# Side-chain requirements for a minibinder against a Nocardioides DUF2087 protein

A helical surface that mixes exposed hydrocarbon with charges of both signs poses a double problem: a partner must cover the nonpolar groups without stranding the charged ones. The site studied here, on a DUF2087 domain-containing protein from Nocardioides, was such a surface. All structures and changes in binding were computed, and none was checked by experiment.

Target sequence: MEAERTRRQVRRELTDRLMVEYAGAVPAGQVLAAVVRIDRLLSSYHPSAADRMALCEELVRHRLVERIARTHQPRLARAAS

Starting 66-residue minibinder: PDEFQIELIELLFRVLIKKAKGSKEQRKLVRKLKKLFEKAAKSSGFKDALEHIVEKLIKLLKELKQ

Backbone model:
């Protein structure tokens, strides 16, 4: 219970940071959805609390970058290589 | 519950493939793990195999992160 409440606080802080960082590129609602989804995905594995949040941030950042590339230049992203 | 594990594994593979772009050896390892995942998906012990695959993928991701 104490660890769960701390996890929710850390998750909220991560969400707020990413909403600011990706403002103008990804709508805030999409950033929140990605954090919630990936945190839920990681709950099925049960990593340590510290590893979970660090891994969550890395995976969320990767997903947001993929979304930006798909949204802005989906054709050029495939052809630019 | 199985859907969440599969989605996590697929996300991990996409991340690892991108991180391994600069190394043929690392890409080879990621492909081997992908073959193990595909084989495990056909087996009756799929749930236990998924947990091991997730552990290996997370371990590899930490090693590639530097």
């Amino acid at each position: 219970m104490e660890a769960e409440r701390t996890r929710r606080q850390v998750r909220r802080e991560l969400t707020d940071r990413l909403m600011v960082e990706y403002a103008g590129a990804v709508p805030a609602g999409q950033v929140l959805a990605a954090v919630v989804r990936i945190d839920r995905l990681l709950s099925s594995y049960h990593p340590s609390a510290a590893d979970r949040m660090a891994l969550c941030e890395e995976l969320v950042r990767h997903r947001l970058v993929e979304r930006i590339a798909r949204t802005h230049q989906p054709r050029l992203a495939r052809a630019a290589s | 519950p199985d859907e969440f594990q599969i989605e996590l594994i697929e996300l991990l593979f996409r991340v690892l493939i991108k991180k391994a772009k600069g190394s043929k050896e690392q890409r080879k390892l990621v492909r081997k793990l992908k073959k193990l995942f595909e084989k495990a998906a056909k087996s009756s012990g799929f749930k236990d195999a998924l947990e091991h695959i997730v552990e290996k993928l997370i371990k590899l991701l930490k090693e590639l992160k530097q």

In the starting model, binder helix 1 lay along target I38, L41, L42 and L59, while helix 3 covered target Y45 and L55. The target's R37, D51, E58, R63 and E66 supplied nearby charges. A script chose the binder mutations, and each variant was compared with the reference, the best design at that point.

## 1. L12Y and E55D

Binder L12 rested against target L59, and binder E55 against target Y45. The prediction flagged the double mutation as probably looser than the reference, and it was dropped. The variant could not be placed reliably on the target. Tyrosine may have been too bulky beside L59, but its effect could not be separated from that of the shorter acid.

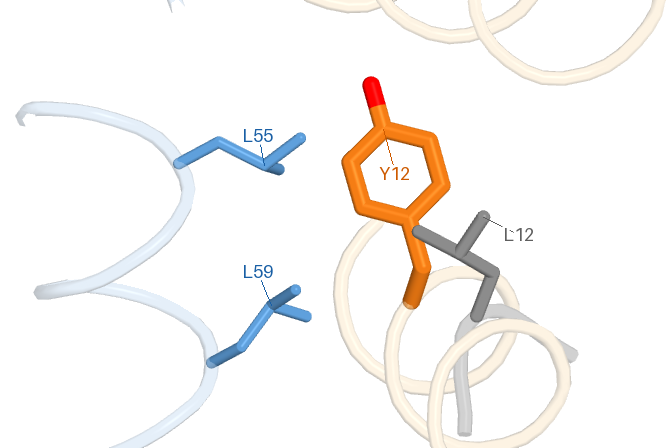
L12Y near target L55 and L59, with the old side chain in gray, the new one in orange and target residues in blue. In every panel, a dashed line is a polar contact in that particular model; the text follows the consensus of the predictions, so the two can differ.

## 2. R14E

Binder R14 formed a salt bridge with target E66 but also lay close to the like charge of target R63. Predicted engagement of the target intensified with glutamate, and R14E became the reference. E14 lay against target H62 and hydrogen-bonded to it. This bond, together with relief of the repulsion, apparently outweighed the lost salt bridge.

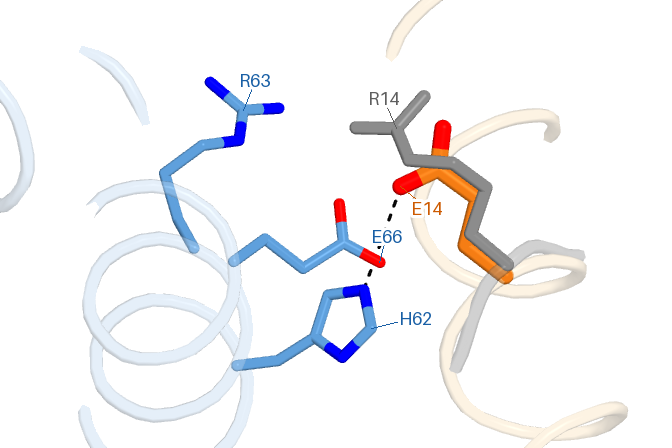
R14E with target H62, R63 and E66.

## 3. K62I

Binder K62 was paired with target D51. On this prediction, isoleucine would weaken binding, so lysine stayed. I62 touched target D51 and L55, and contacts shifted elsewhere, including a new salt bridge from binder E7 to target R63. These gains seemingly did not repay replacing the aspartate's charged partner with hydrocarbon.

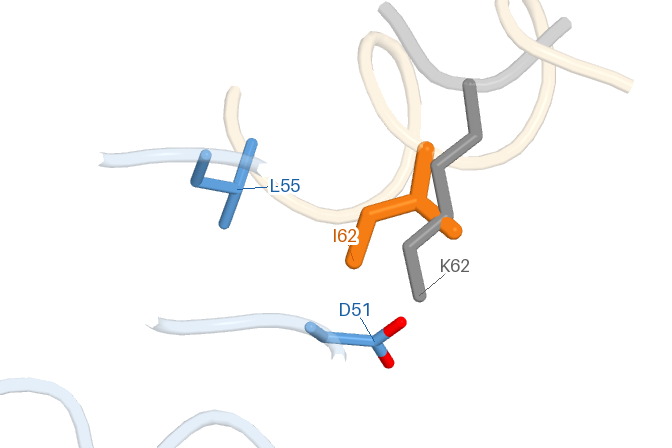
K62I with target D51 and L55.

## 4. K65F

Binder K65 lay along target E58 and formed a salt bridge with it. K65F was predicted to be indistinguishable from the reference and was not adopted. The ring found no lasting partner, and binder L61 also lost touch with E58. The lysine's salt bridge was therefore probably worth little, as is common for ion pairs exposed to water.

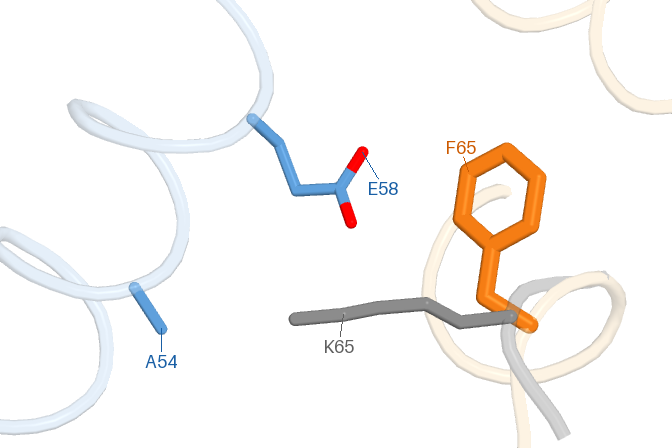
K65F with target A54 and E58.

## 5. E7Y and V54M

Binder E7 paired with target R37 and leaned on L41, while binder V54 touched target Y45. Modelled engagement waned sharply, and both mutations were discarded. No dependable bound arrangement emerged. Both side chains had grown and a charge had been removed, so the loss could not be traced to a single cause.

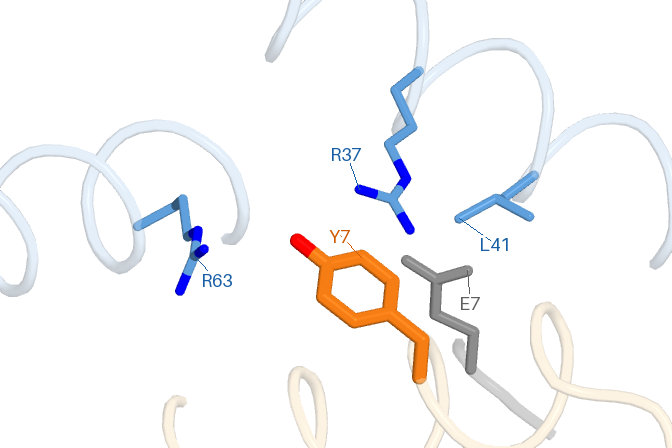
E7Y with target R37, L41 and R63.

## 6. E14D

Binder E14 contacted target H62 and hydrogen-bonded to it. Shortening it to aspartate was expected to weaken binding, and glutamate was retained. D14 still touched H62, but lost the hydrogen bond and sat near the like charge of target E66. Negative charge alone was evidently insufficient, and the extra methylene of glutamate probably put the carboxylate where it was useful.

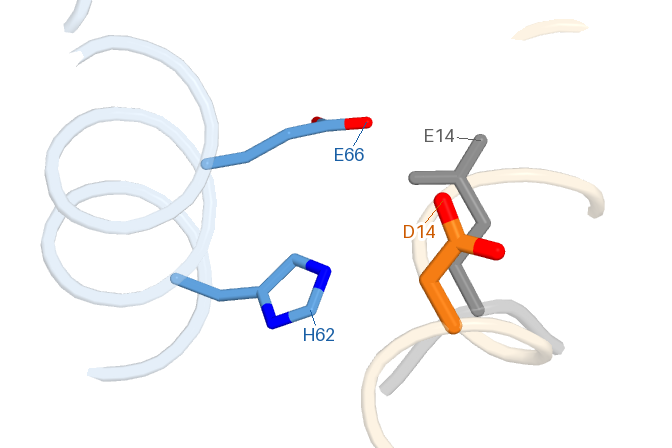
E14D with target H62 and E66.

## 7. K65M

Binder K65, still paired with target E58, was next replaced by methionine. The prediction flagged this variant as probably tighter, and it became the reference. M65 lay across target A54 and E58, while binder L61 gained contact with target L55 and binder K19 drew against E58. A flexible, nonpolar chain seemed able to settle on a surface that phenylalanine had not engaged.

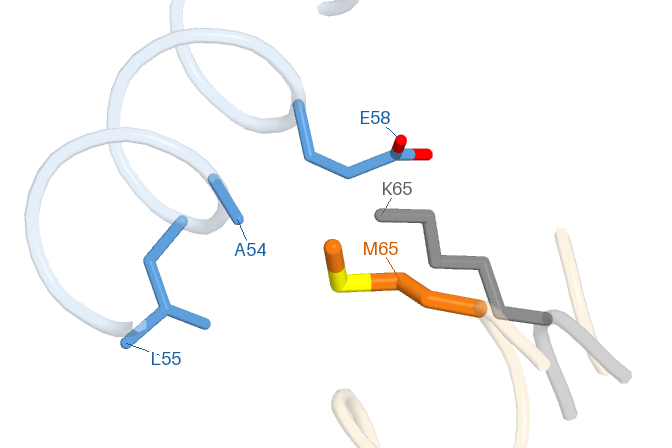
K65M with target A54, L55 and E58.

## 8. E7Q

In the current reference, binder E7 formed salt bridges with target R37 and R63 and touched L41. Computed engagement persisted essentially unchanged with glutamine, and the reference stood. Q7 hydrogen-bonded to R37 and kept the L41 contact. A neutral polar group of the same reach could apparently substitute for the charge.

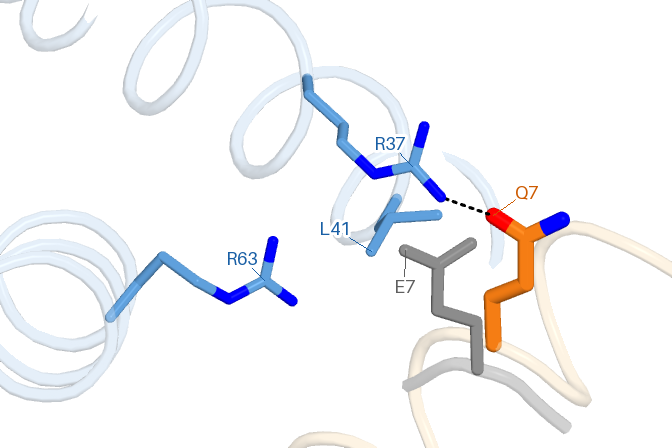
E7Q with target R37, L41 and R63.

## 9. F4Q, E7D and K62I

Binder F4 and E7 both touched target L41, with E7 also bridging to target R37 and R63, and binder K62 paired with target D51. Together, the mutations were predicted to weaken binding and were set aside. Q4 only grazed R37 and L41, D7 kept just its R63 pairing, and I62 again met target D51 and L55. K62I had been unfavorable alone, so the other mutations were not necessarily harmful.

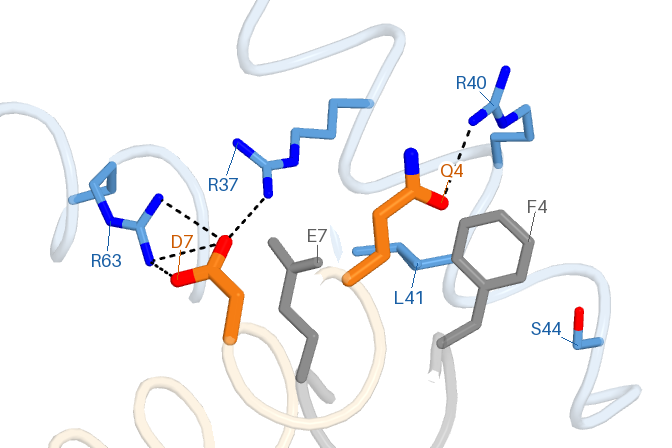
E7D and F4Q with target R37, R40, L41, S44 and R63.

## 10. M65Y

Binder M65 covered target A54 and E58. M65Y was predicted to bind more loosely, and methionine remained. Tyrosine touched the same residues, so the contacts did not explain the difference. Taken with K65F, the result suggested that a rigid ring suited this surface less well than a pliable chain.

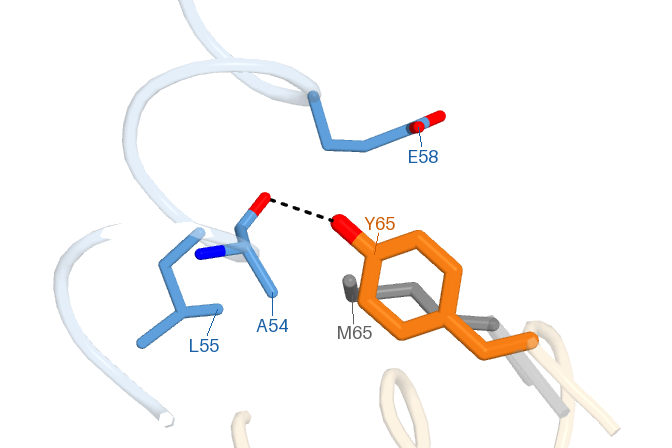
M65Y with target A54, L55 and E58.

## 11. E14R

This mutation restored the original arginine in place of binder E14, the hydrogen-bond partner of target H62. Predicted engagement waned, and glutamate was kept. R14 recovered its salt bridge to target E66 but gave up H62. The reversal supported the inference that a well-placed bond to the histidine mattered more here than that ion pair.

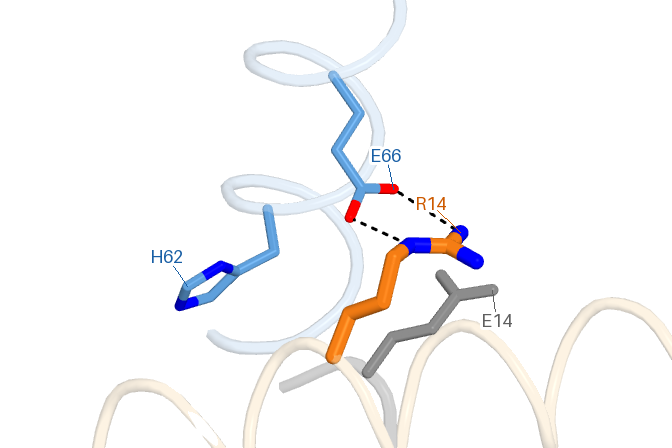
E14R with target H62 and E66.

## 12. V15L

Binder V15 sat against target L59 and H62. On this prediction, leucine would make binding much weaker, and it was rejected. L15 additionally reached target E58, but binder L11 lost contact with target L59, and binder K19 no longer lay against E58. The larger side chain probably acted as a wedge in a space that valine already filled.

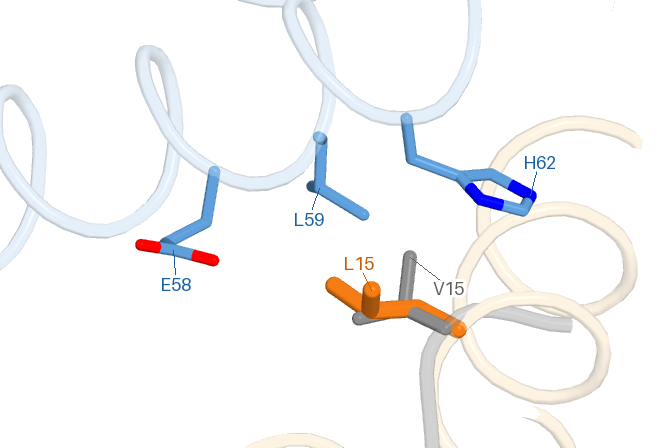
V15L with target E58, L59 and H62.

## 13. F4H and L12E

Binder F4 touched target L41, and binder L12 touched target L59. The prediction flagged the variant as probably far looser, and it was abandoned. Its position on the target was too uncertain to assign contacts. Burying a carboxylate against leucine would be costly, which made L12E a plausible cause, although neither mutation was tested alone.

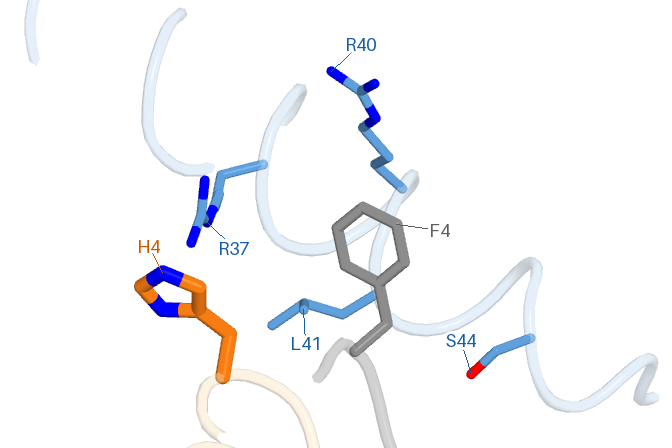
F4H, with the variant laid onto the earlier design's pose, near target R37, R40, L41 and S44.

## 14. L8F

Binder L8 rested on target L42. Modelled engagement declined with phenylalanine, so leucine stayed. The ring spread over target L41, L42, Y45 and L59, while binder E7 lost contact with L41 and binder E55 with Y45. The added bulk probably displaced its neighbors, so that touching more of the target did not amount to a better fit.

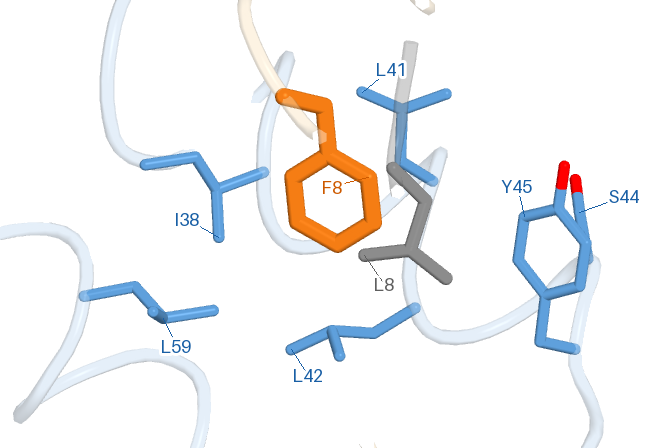
L8F with target I38, L41, L42, S44, Y45 and L59.

## 15. V54L and K59N

Binder V54 touched target Y45, whereas binder K59 had no persistent partner on the target. The pair was predicted to strengthen binding and became the reference. L54 remained on Y45, binder E55 slipped away from it, and N59 stayed clear of the target. Leucine may have covered the ring better, but an indirect contribution from K59N could not be excluded.

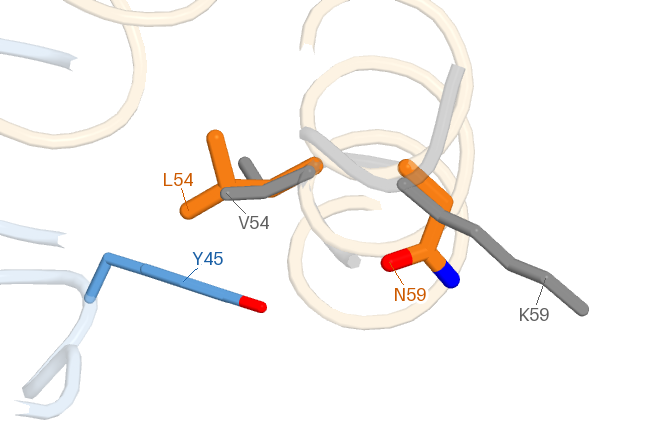
V54L and K59N, with target Y45.

## 16. L11M, L54I and E55S

Binder L11 lay against target I38 and L59, and binder L54 against target Y45, which binder E55 only brushed. This combination was computed to bind far more loosely and was discarded. M11 extended to target H62 and R63, and I54 and S55 both touched Y45. However, binder L8 lost target L42 and binder F4 lost target R40. Helix 1 may have been unseated, though no single mutation could be blamed.

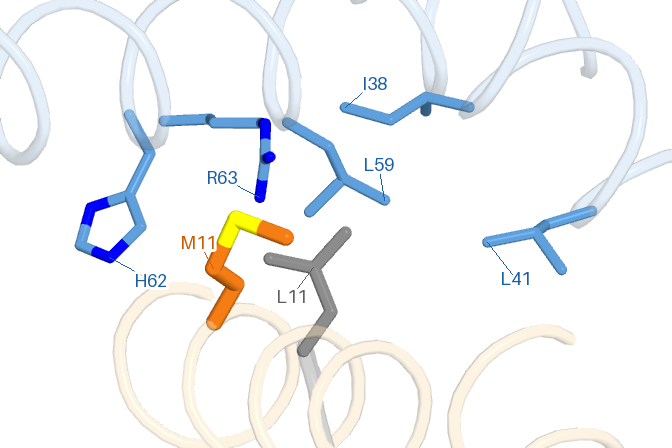
L11M with target I38, L41, L59, H62 and R63.

## 17. F4D

Binder F4 now contacted target R40 and L41. Predicted engagement was about the same with aspartate, and phenylalanine was retained. D4 formed a salt bridge with target R37 and still touched L41. Beside these arginines, an ion pair apparently compensated for the lost aromatic surface.

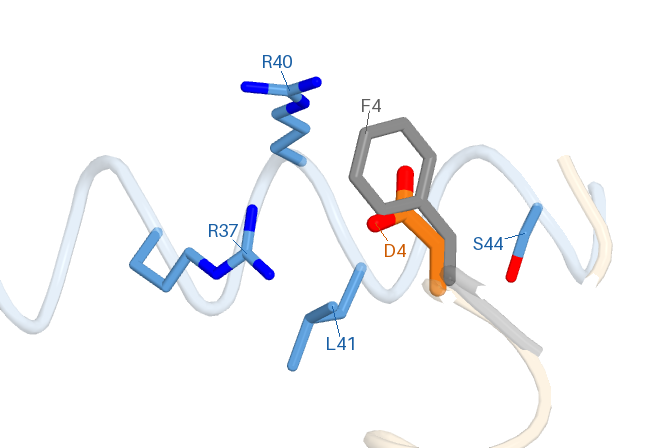
F4D with target R37, R40, L41 and S44.

## 18. I9A, Q26K and E55S

Binder I9 and Q26, the latter in helix 2, made no sustained contact with the target, and binder E55 only skimmed target Y45. On this prediction, the mutations together would strengthen binding, and they were adopted. None of the new side chains made appreciable contact, but binder Q5 now met target S44 and hydrogen-bonded to its backbone. The benefit was probably indirect and could not be assigned to one mutation.

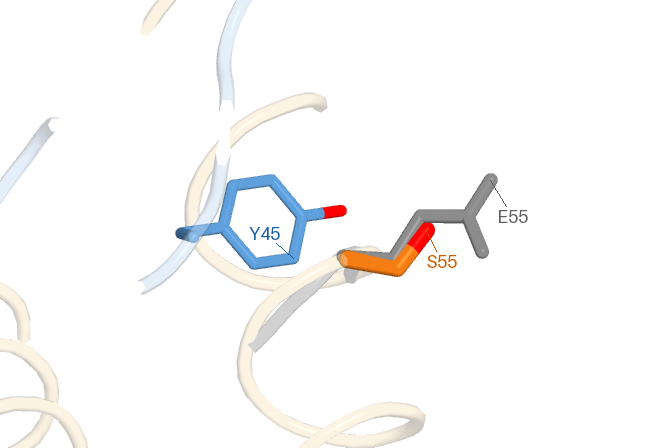
E55S with target Y45.

## The resulting design

The best design overall carried I9A, R14E, Q26K, V54L, E55S, K59N and K65M. It was predicted to bind far better than the starting minibinder, and its interface was modelled with confidence.

Final sequence: PDEFQIELAELLFEVLIKKAKGSKEKRKLVRKLKKLFEKAAKSSGFKDALEHILSKLINLLKELMQ

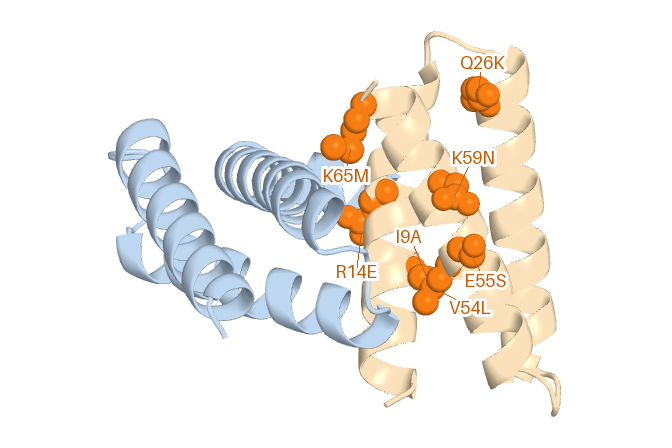
The final complex, with the target in pale blue, the binder in pale orange and side chains that differ from the start as orange spheres.

## What the target asked of a binder

The predictions favored a closely fitted aliphatic center. Binder L8, L11, L12 and V15 covered target I38, L41, L42 and L59, while binder L54, I58 and L61 covered target Y45 and L55. Enlargement at binder positions 8 and 15 was unfavorable. The leucines at 11, 12 and 54 were altered only in combinations, so the case for each was less certain.

Around that center, the models favored glutamate at binder position 14 to hydrogen-bond with target H62, lysine at 62 to pair with target D51, and methionine at 65 to cover target A54 and E58. The final model also paired binder K18 and K19 with target E66 and E58, respectively, although neither lysine was varied. Near target R37 there was more freedom, with phenylalanine or aspartate serving at binder position 4 and glutamate or glutamine at 7.

The predictions argued against arginine or aspartate at binder position 14, replacing the partner of target D51 with hydrocarbon, and an aromatic ring in place of binder M65. Above all, they disfavored extra bulk in the center of helix 1 that gained contacts at the expense of its neighbors.